Scientist: A phenylalanine on one of the target's helices lies at the middle of this site. The protein is an XkdN-like tail assembly chaperone from Paenibacillaceae, possibly just one domain of it, and the binder is a nanobody.

The target sequence is: MTEVHQETLLRKLLDTEMRPEKKLWMKRFDAEFHIQALDGKTINRIREQASYPTRNGKQVDEEKFGALLIEKACLVPDWTDKALLDAFGPTPTDVIQKRLLAGEIVRLTGDILQLSGFGDEEEAVEEAKN

The starting nanobody is: DVQLVESGGGLVQAGGSLRVSCAASGRTSSLAGMGWFRQAPGKEREFVAAINFILLETYYADSVKGRFTISRDSAKNTVYLQMNSLKPEDTAVYYCAAIKYWLLSAIINPDSQDYWGQGTQVTVSS

A model of the two together, with the target as the first chain:
């Protein structure tokens, strides 16, 4: 009966703390970055942190928003590492902005947002086939 | 896929107002933004206004700031462009567009849009 299926699904919904993860090869570093999805609460907080007042209301600092996405979503590297902060800080977003190229930031933020439920998974599968 | 359908174009006298609508259907959850571009005869398609769904911001071309207002009804997946104080220079085909990238430079760039509507004619007479 459907009760077994529903109980299994309910258990998964109750138990899973898993966020989708993705590994990205970063050619310039000859290394793999690891990112995880962010929930809506975290993205809203990032947007608020990146906002600044203007005459026409609040606006979002796009570069700070992207750096904060990377800071919060990266499992590897750890952007809070003391050696990195001492060398390029004082904040993780300073390190990210100083050490990543603009195109790398665009790629990472795009992948983070897609992993977080933005973007078309069906299109990504089609691109992989081609 | 996403489909965009514009409506609300027409003929209006200078100084008048007009509201155009764009209804989106399909896999609209993938969109990072929607907006309006326009093309006058013999000219290239130019940015008019857009909404960034990720940053929750609106953008306007300098030529329309203060006169045009873009808004969204997310329940209907519809974006509106309220055009006030219309000028003959606003005469164009107005195209709805939608994009998956969240960056401002992509949202305002006609070459970066992933989906286009068929366009609606707006004519402003003297």
């Amino acid at each position: 009966m459907t009760e077994v299926h529903q109980e299994t699904l309910l258990r998964k919904l109750l138990d899973t703390e898993m966020r989708p993860e993705k590994k990205l090869w970063m050619k310039r570093f000859d290394a793999e970055f690891h990112i995880q999805a962010l929930d809506g609460k975290t993205i809203n907080r990032i947007r608020e942190q990146a906002s600044y007042p203007t005459r026409n209301g609040k606006q979002v600092d796009e570069e700070k928003f992207g750096a904060l996405l990377i800071e919060k979503a990266c499992l590897v590297p750890d952007w809070t590492d003391k050696a990195l902060l001492d060398a390029f800080g004082p904040t993780p977003t300073d390190v990210i902005q100083k050490r990543l190229l603009a195109g790398e930031i665009v790629r990472l933020t795009g992948d983070i947002l897609q992993l977080s439920g933005f973007g078309d998974e069906e299109e990504a599968v089609e691109e992989a086939k081609n | 896929d996403v489909q965009l359908v514009e409506s609300g174009g027409g003929l209006v006298q200078a100084g008048g107002s007009l509201r155009v609508s764009c209804a989106a259907s399909g896999r609209t959850s993938s969109l990072a933004g929607m907006g309006w571009f326009r093309q006058a005869p013999g000219k290239e398609r130019e940015f008019v206004a857009a909404i960034n769904f990720i940053l929750l911001e609106t953008y306007y071309a300098d030529s329309v700031k203060g006169r045009f207002t873009i808004s969204r009804d997310s329940a209907k997946n519809t974006v509106y462009l309220q055009m006030n104080s219309l000028k003959p220079e606003d005469t164009a085909v107005y195209y709805c567009a939608a994009i998956k990238y969240w960056l401002l430079s992509a949202i305002i760039n006609p070459d970066s849009q992933d989906y286009w509507g068929q366009g609606t004619q707006v004519t402003v007479s003297s």

Numbering runs sequentially along each chain, with no antibody scheme. How do the two meet?

Colleague: Every structure and outcome here is computed, not measured. That phenylalanine is the target's Phe65, which forms a hydrophobic patch with Leu113 and Phe118. The binder covers it with Ile54 and Leu55 from CDR2 and Trp102 from CDR3, while CDR1 lies along an acidic target loop around Asp120.

Scientist: The first round tries R27L in CDR1. What does it do to affinity?

Colleague: It reduces predicted affinity. The binder's Arg27 rests against the target's Asp120, and with leucine there the complex has no reliable pose. A greasy side chain probably suits that acidic loop less than a positive one does. The starting sequence remains our working design.

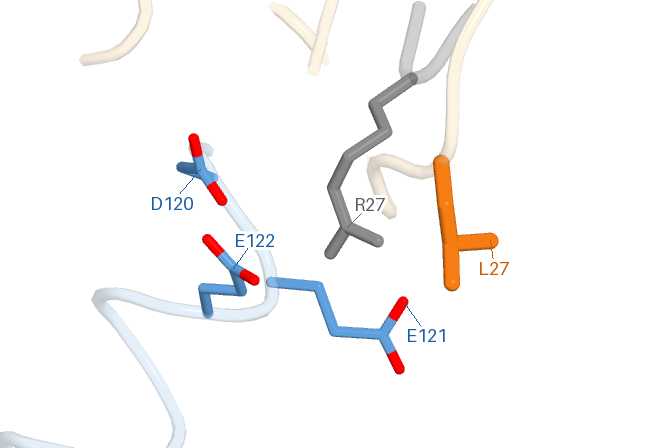
R27L beside the target's Asp120, Glu121 and Glu122, with the old side chain gray, the new one orange and target residues blue. These views use one predicted model apiece and draw its polar contacts as dashes; only those that persist from model to model count as bonds in the text.

Scientist: Do S29E, I54P and L56S together help or hurt?

Colleague: They hurt predicted binding badly, and no dependable pose emerges. In the working design, Ser29 grazes the target's Gly117 and Gly119, and Leu56 leans on its Arg47. Ile54 covers the hydrophobic patch and hydrogen-bonds to Arg47 through its backbone. Proline could distort that backbone, serine offers less surface, and glutamate brings negative charge toward an acidic loop, but their effects can't be separated.

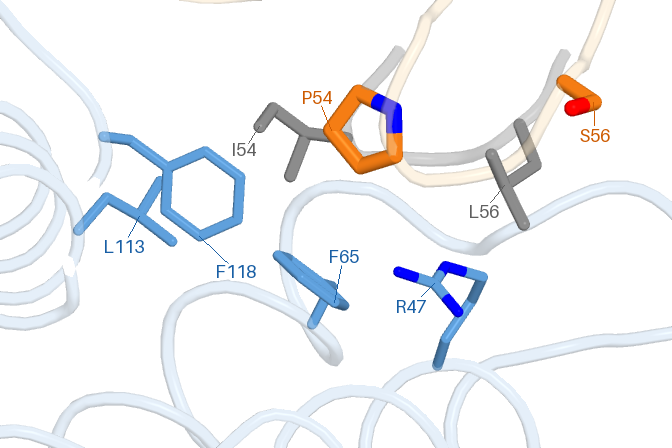
I54P and L56S, overlaid on the earlier pose, with the target's Arg47, Phe65, Leu113 and Phe118.

Scientist: Is the interaction likely to be reinforced by L56D with W102M?

Colleague: No, it is predicted to be severely undermined, with no trustworthy placement of the binder. Trp102 spans the target's Glu62, Phe65, Thr109 and Leu113, and a slender methionine probably can't replace that broad ring. Aspartate at 56 could in principle pair with the target's Arg47, but nothing here shows that it does.

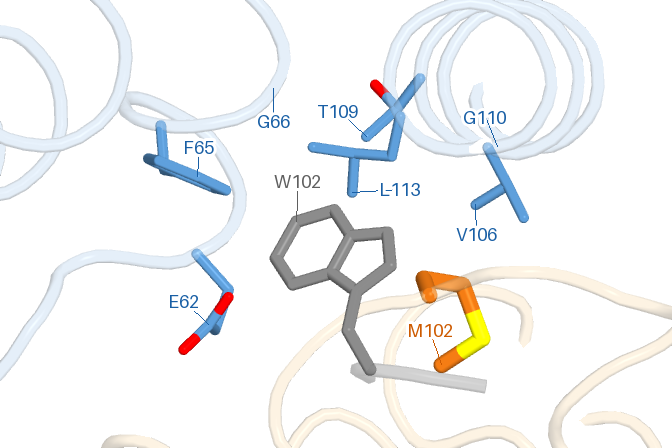
W102M among the target's Glu62, Phe65, Thr109 and Leu113.

Scientist: Take W102F alone. Is that a stronger binder than the working design, or a weaker one?

Colleague: A weaker one, by prediction, and its pose is uncertain. This swap isolates the binder's position 102, and keeping an aromatic ring isn't enough. I infer that tryptophan's larger double ring fits this surface better.

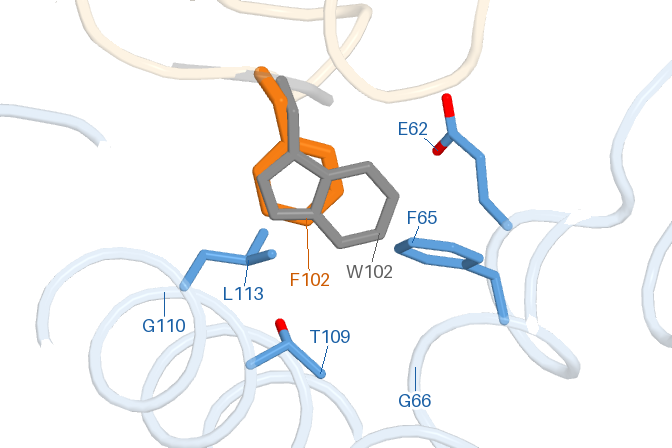
W102F near the target's Glu62, Phe65, Thr109 and Leu113.

Scientist: Is E57Q with L104A an improvement or a regression?

Colleague: A predicted improvement, so it becomes the working design. In CDR2, Gln57 keeps the glutamate's hydrogen bond to the backbone of the target's Val60 and also settles against Gln59. In CDR3, Ala104 keeps the backbone hydrogen bond to the target's Glu62, which needs no large side chain. Trp102 also gains a hydrogen bond to the target's Thr109. Shedding a negative charge near an acidic surface may help, though the credit belongs to the pair.

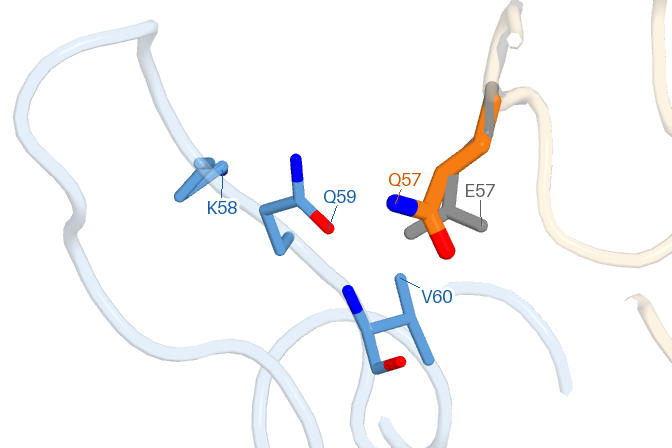
E57Q alongside the target's Lys58, Gln59 and Val60.

Scientist: Are R27H, A32Y and A104R bad news for binding?

Colleague: No, the prediction is good news, and all three are carried forward. In CDR1, Ala32 has no steady contact, whereas Tyr32 reaches the target's Leu113 and Phe118. Arg104 keeps the backbone bond to Glu62, and the binder's Leu55 now touches that glutamate too. There are losses: Arg27, by now in a salt bridge with the target's Glu122, gives way to a histidine that only brushes the loop, and Trp102 loses its bond to Thr109. Wider coverage of the hydrophobic patch plausibly outweighs them, but no swap is tested alone.

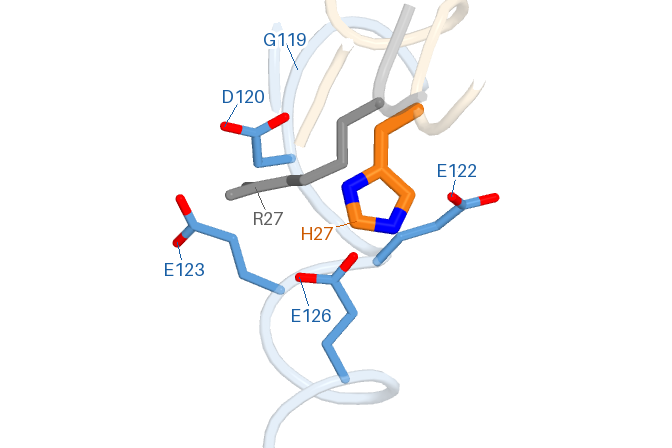
R27H near the target's Asp120, Glu122 and Glu123.

Scientist: What do H27M and Q57R do to affinity?

Colleague: They sharply reduce the predicted affinity and leave the pose unresolved. His27 only skims the target's Asp120 and Glu122, while Gln57 fits against its Gln59 and Val60. Arginine may be too long there, or be repelled by the target's Lys58. Methionine, like leucine earlier, offers the acidic loop little polarity. Either could be responsible.

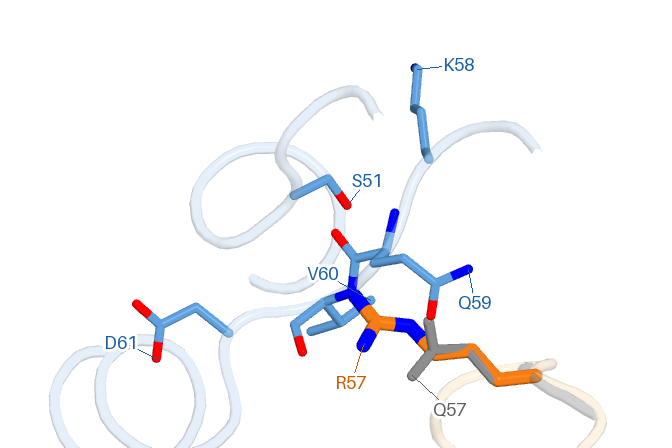
Q57R, overlaid on the earlier pose, with the target's Lys58, Gln59, Val60 and Asp61.

Scientist: Tell me whether Y32F, L55I and W102Q help or hurt.

Colleague: They hurt a great deal in the prediction, which finds no convincing pose. Tyr32 loses its hydroxyl. Leu55, seated against the target's Val60, Glu62 and Phe65, becomes branched closer to the backbone. Trp102 turns into a smaller, polar residue over a largely hydrophobic surface. That last is my main suspect, given W102F, but the others may contribute.

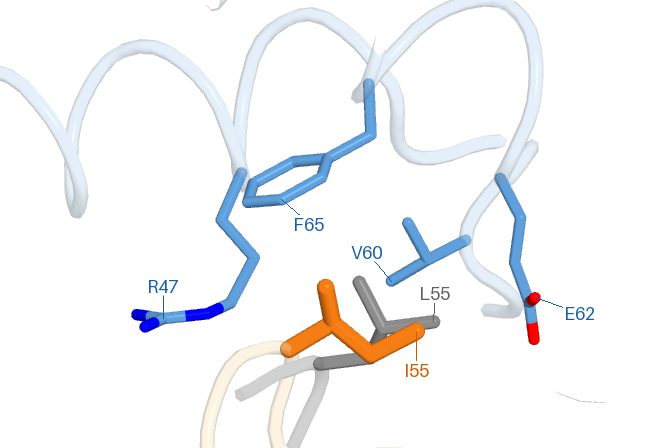
L55I with the target's Arg47, Val60, Glu62 and Phe65.

Scientist: Are L56R and W102Y likely to reinforce the interaction?

Colleague: No, they are expected to undermine it. Arg56 still lies against the target's Arg47, as leucine does, but brings like charges close together. Tyr102 holds on to the target's Phe65, Thr109 and Leu113, yet loses tryptophan's reach to Glu62 and Gly66. Repulsion and reduced coverage could both matter, and the variant falls behind even though Gln57 shows its hydrogen bond to the Val60 backbone.

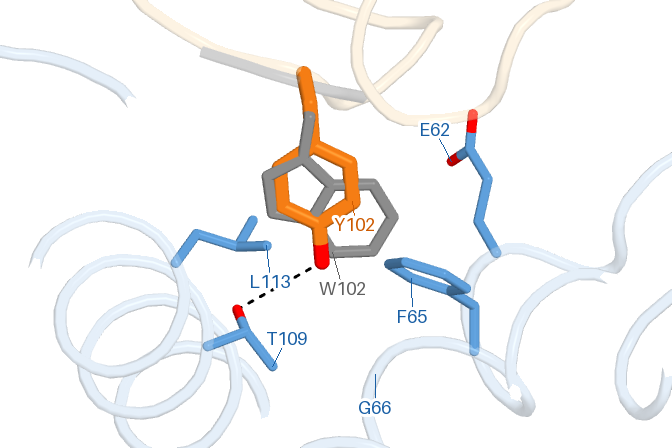
W102Y among the target's Glu62, Phe65, Gly66, Thr109 and Leu113.

Scientist: Does L55F make a stronger binder or a weaker one?

Colleague: A much weaker one, as modelled. Phe55 touches the same target residues as leucine: Val60, Glu62 and Phe65. The difference shows in CDR3, where Trp102 loses Glu62, Phe65 and Gly66, and both it and Leu103 pick up the target's Val106. The bigger ring seems to crowd tryptophan off the central patch. A swap can keep all its own contacts and still cost a neighbor dearly.

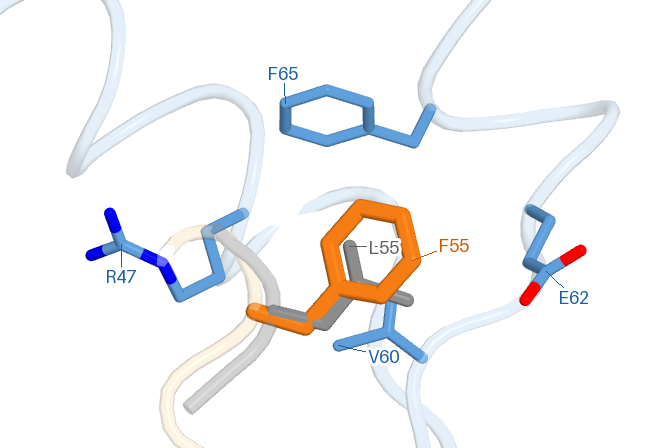
L55F against the target's Val60, Glu62 and Phe65.

Scientist: Would L55K with L103F be an improvement or a regression?

Colleague: A large predicted regression, without a credible pose. Both binder leucines touch the target's Glu62, so lysine at 55 might seem a natural partner. But that position also lies against Val60 and Phe65, where a charge may be costly to bury. The extra bulk at 103 could interfere as well.

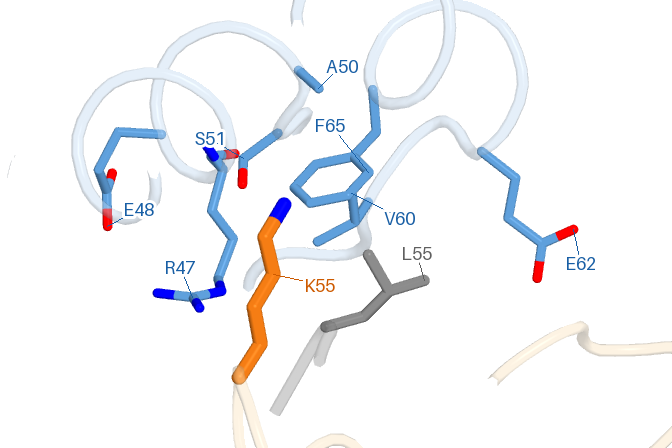
L55K, overlaid on the earlier pose, with the target's Arg47, Val60, Glu62 and Phe65.

Scientist: Is Y32F with W102G bad news?

Colleague: Yes, very bad news for predicted binding, and the binder can't be placed with confidence. Glycine removes the whole side chain that covers the target's Phe65 and its surroundings, which is probably enough to explain it. Phe32 could in principle still reach Leu113 and Phe118, so the value of tyrosine's hydroxyl stays open.

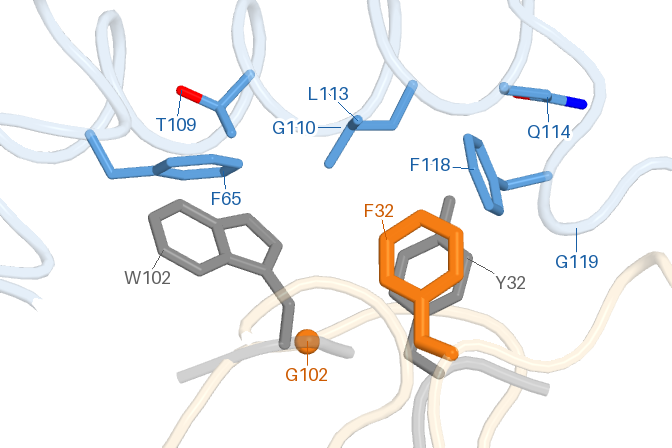
Y32F and W102G with the target's Phe65, Thr109, Leu113 and Phe118.

Scientist: What does I54L do to affinity?

Colleague: It raises predicted affinity, and joins the working design. Leu54 keeps the backbone hydrogen bond to the target's Arg47 and touches Phe65, Leu113 and Phe118, just as isoleucine does, while Trp102 loses contact with Thr109. Those contacts don't explain the gain. Perhaps branching farther from the backbone lets the same volume fit more comfortably.

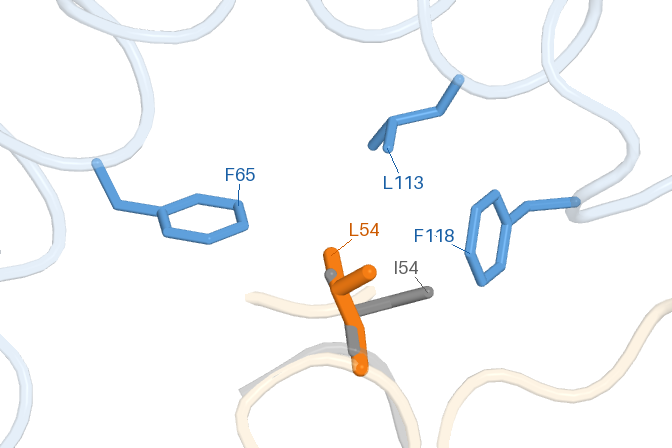
I54L against the target's Phe65, Leu113 and Phe118.

Scientist: Do Q57E, Y101S and W102Y help or hurt?

Colleague: They hurt markedly, according to the prediction. Glu57 keeps the hydrogen bond to the target's Val60 backbone, but loses glutamine's bond to the Lys58 backbone and its contact with Gln59. Ser101 gives up a faint touch on the target's Val106, and Tyr102 falls short of Glu62. The binder's Ser29 gains a hydrogen bond to the Gly119 backbone, and its Arg104 gains contacts with Gln59 and Val60, yet these additions at the edges apparently can't compensate.

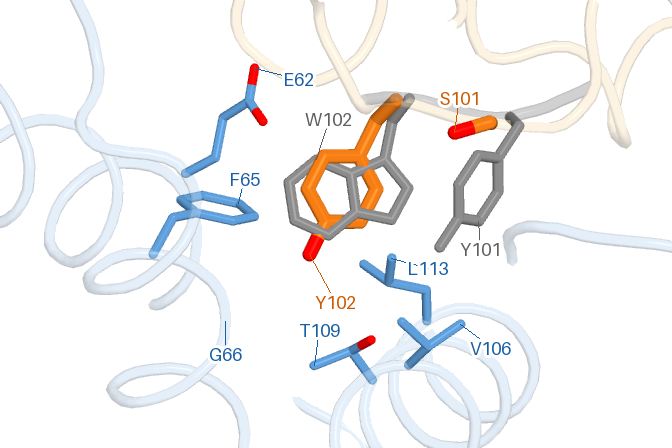
W102Y and Y101S with the target's Glu62, Phe65, Val106 and Leu113.

Scientist: Is the interaction likely to be reinforced by L54V and L56I?

Colleague: No, the prediction has it weakened. Val54 retains leucine's partners, Ile56 still rests on the target's Arg47, and Trp102 even regains Thr109, so the contacts give no clear reason. Valine may fill the patch less completely, and both new residues branch near the backbone, which could constrain CDR2.

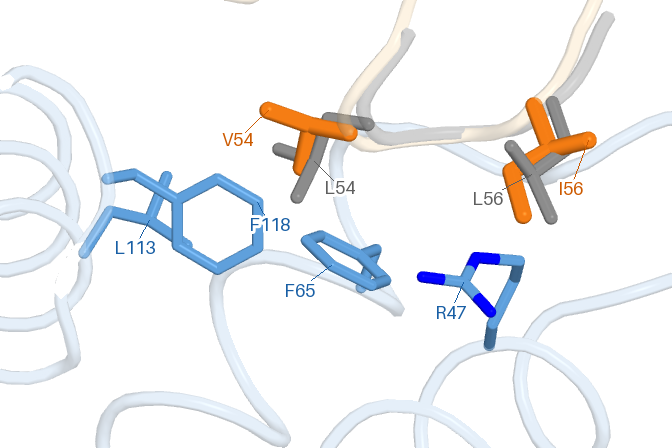
L54V and L56I with the target's Arg47, Phe65, Leu113 and Phe118.

Scientist: With S30A, L56I and R104H, is the binder stronger or weaker?

Colleague: Far weaker, in the model. The binder's Ser30 nestles against the target's Gly119 and Asp120, whereas alanine only grazes Gly119. Ile56 stays on Arg47, His104 keeps the backbone bond to Glu62 while adding contact with it, and Trp102 again reaches Thr109. Losing a hydroxyl and a positive charge near acidic residues might matter, but such modest contact changes hardly account for so large a drop.

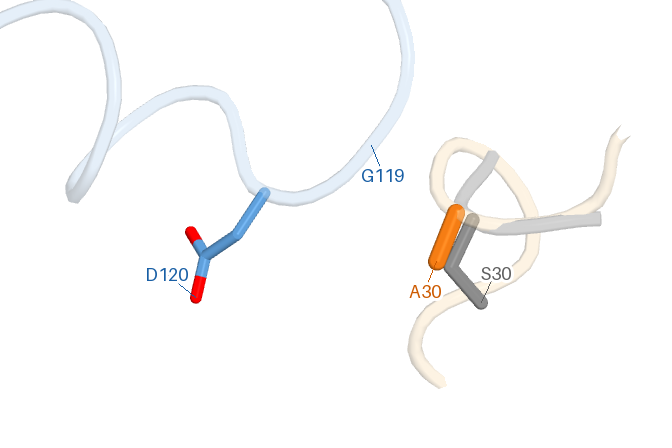
S30A beside the target's Gly119 and Asp120.

Scientist: Are Y32T, L54F and W102Y an improvement or a regression?

Colleague: A steep predicted regression, with no settled pose. All three binder positions share the target's Leu113, and Tyr32 and Leu54 also meet Phe118. Shrinking the side chains at 32 and 102 while enlarging the one at 54 probably spoils their combined fit, though no single swap can be blamed.

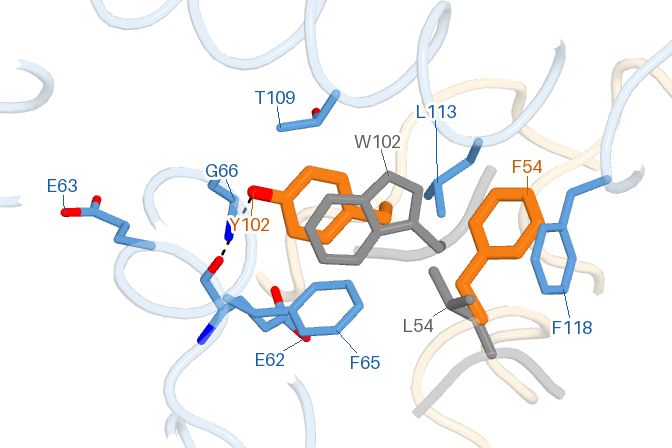
L54F and W102Y with the target's Glu62, Phe65, Leu113 and Phe118.

Scientist: Which design comes out best overall?

Colleague: The working design from the I54L round. Relative to the start it carries R27H, A32Y, I54L, E57Q and L104R. It is predicted to bind far better, with a confidently modelled interface.

Its sequence is: DVQLVESGGGLVQAGGSLRVSCAASGHTSSLYGMGWFRQAPGKEREFVAAINFLLLQTYYADSVKGRFTISRDSAKNTVYLQMNSLKPEDTAVYYCAAIKYWLRSAIINPDSQDYWGQGTQVTVSS

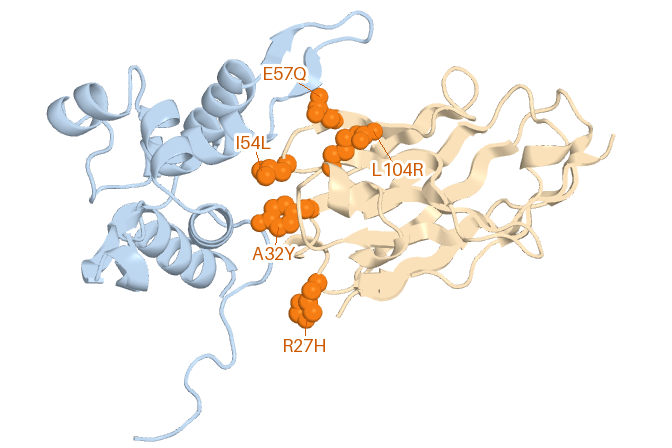
The whole final complex, with the target pale blue, the binder pale orange and side chains that differ from the start as orange spheres.

Scientist: So what does this target want from a binder?

Colleague: The predictions favor closely fitted hydrophobic cover over its Phe65, Leu113 and Phe118. On the binder, that means tryptophan at 102 and leucine at 54 and 55, each supported by a single swap. Tyrosine at 32 extends the cover, though its evidence comes from combined swaps.

Around that core, they favor neutral glutamine at 57 bonding to the target's Lys58 and Val60 backbone, leucine at 56 against Arg47, and backbone hydrogen bonds from 54 to Arg47 and from 104 to Glu62. The acidic loop appears to suit polar or positive partners: the binder's Ser30 touches Asp120, and its Lys100 forms a salt bridge with it.

They argue against a smaller side chain at 102, a bulky ring at 55 and a greasy residue at 27. Less certainly, they also disfavor proline at 54 and charges at 55, 56 or 57.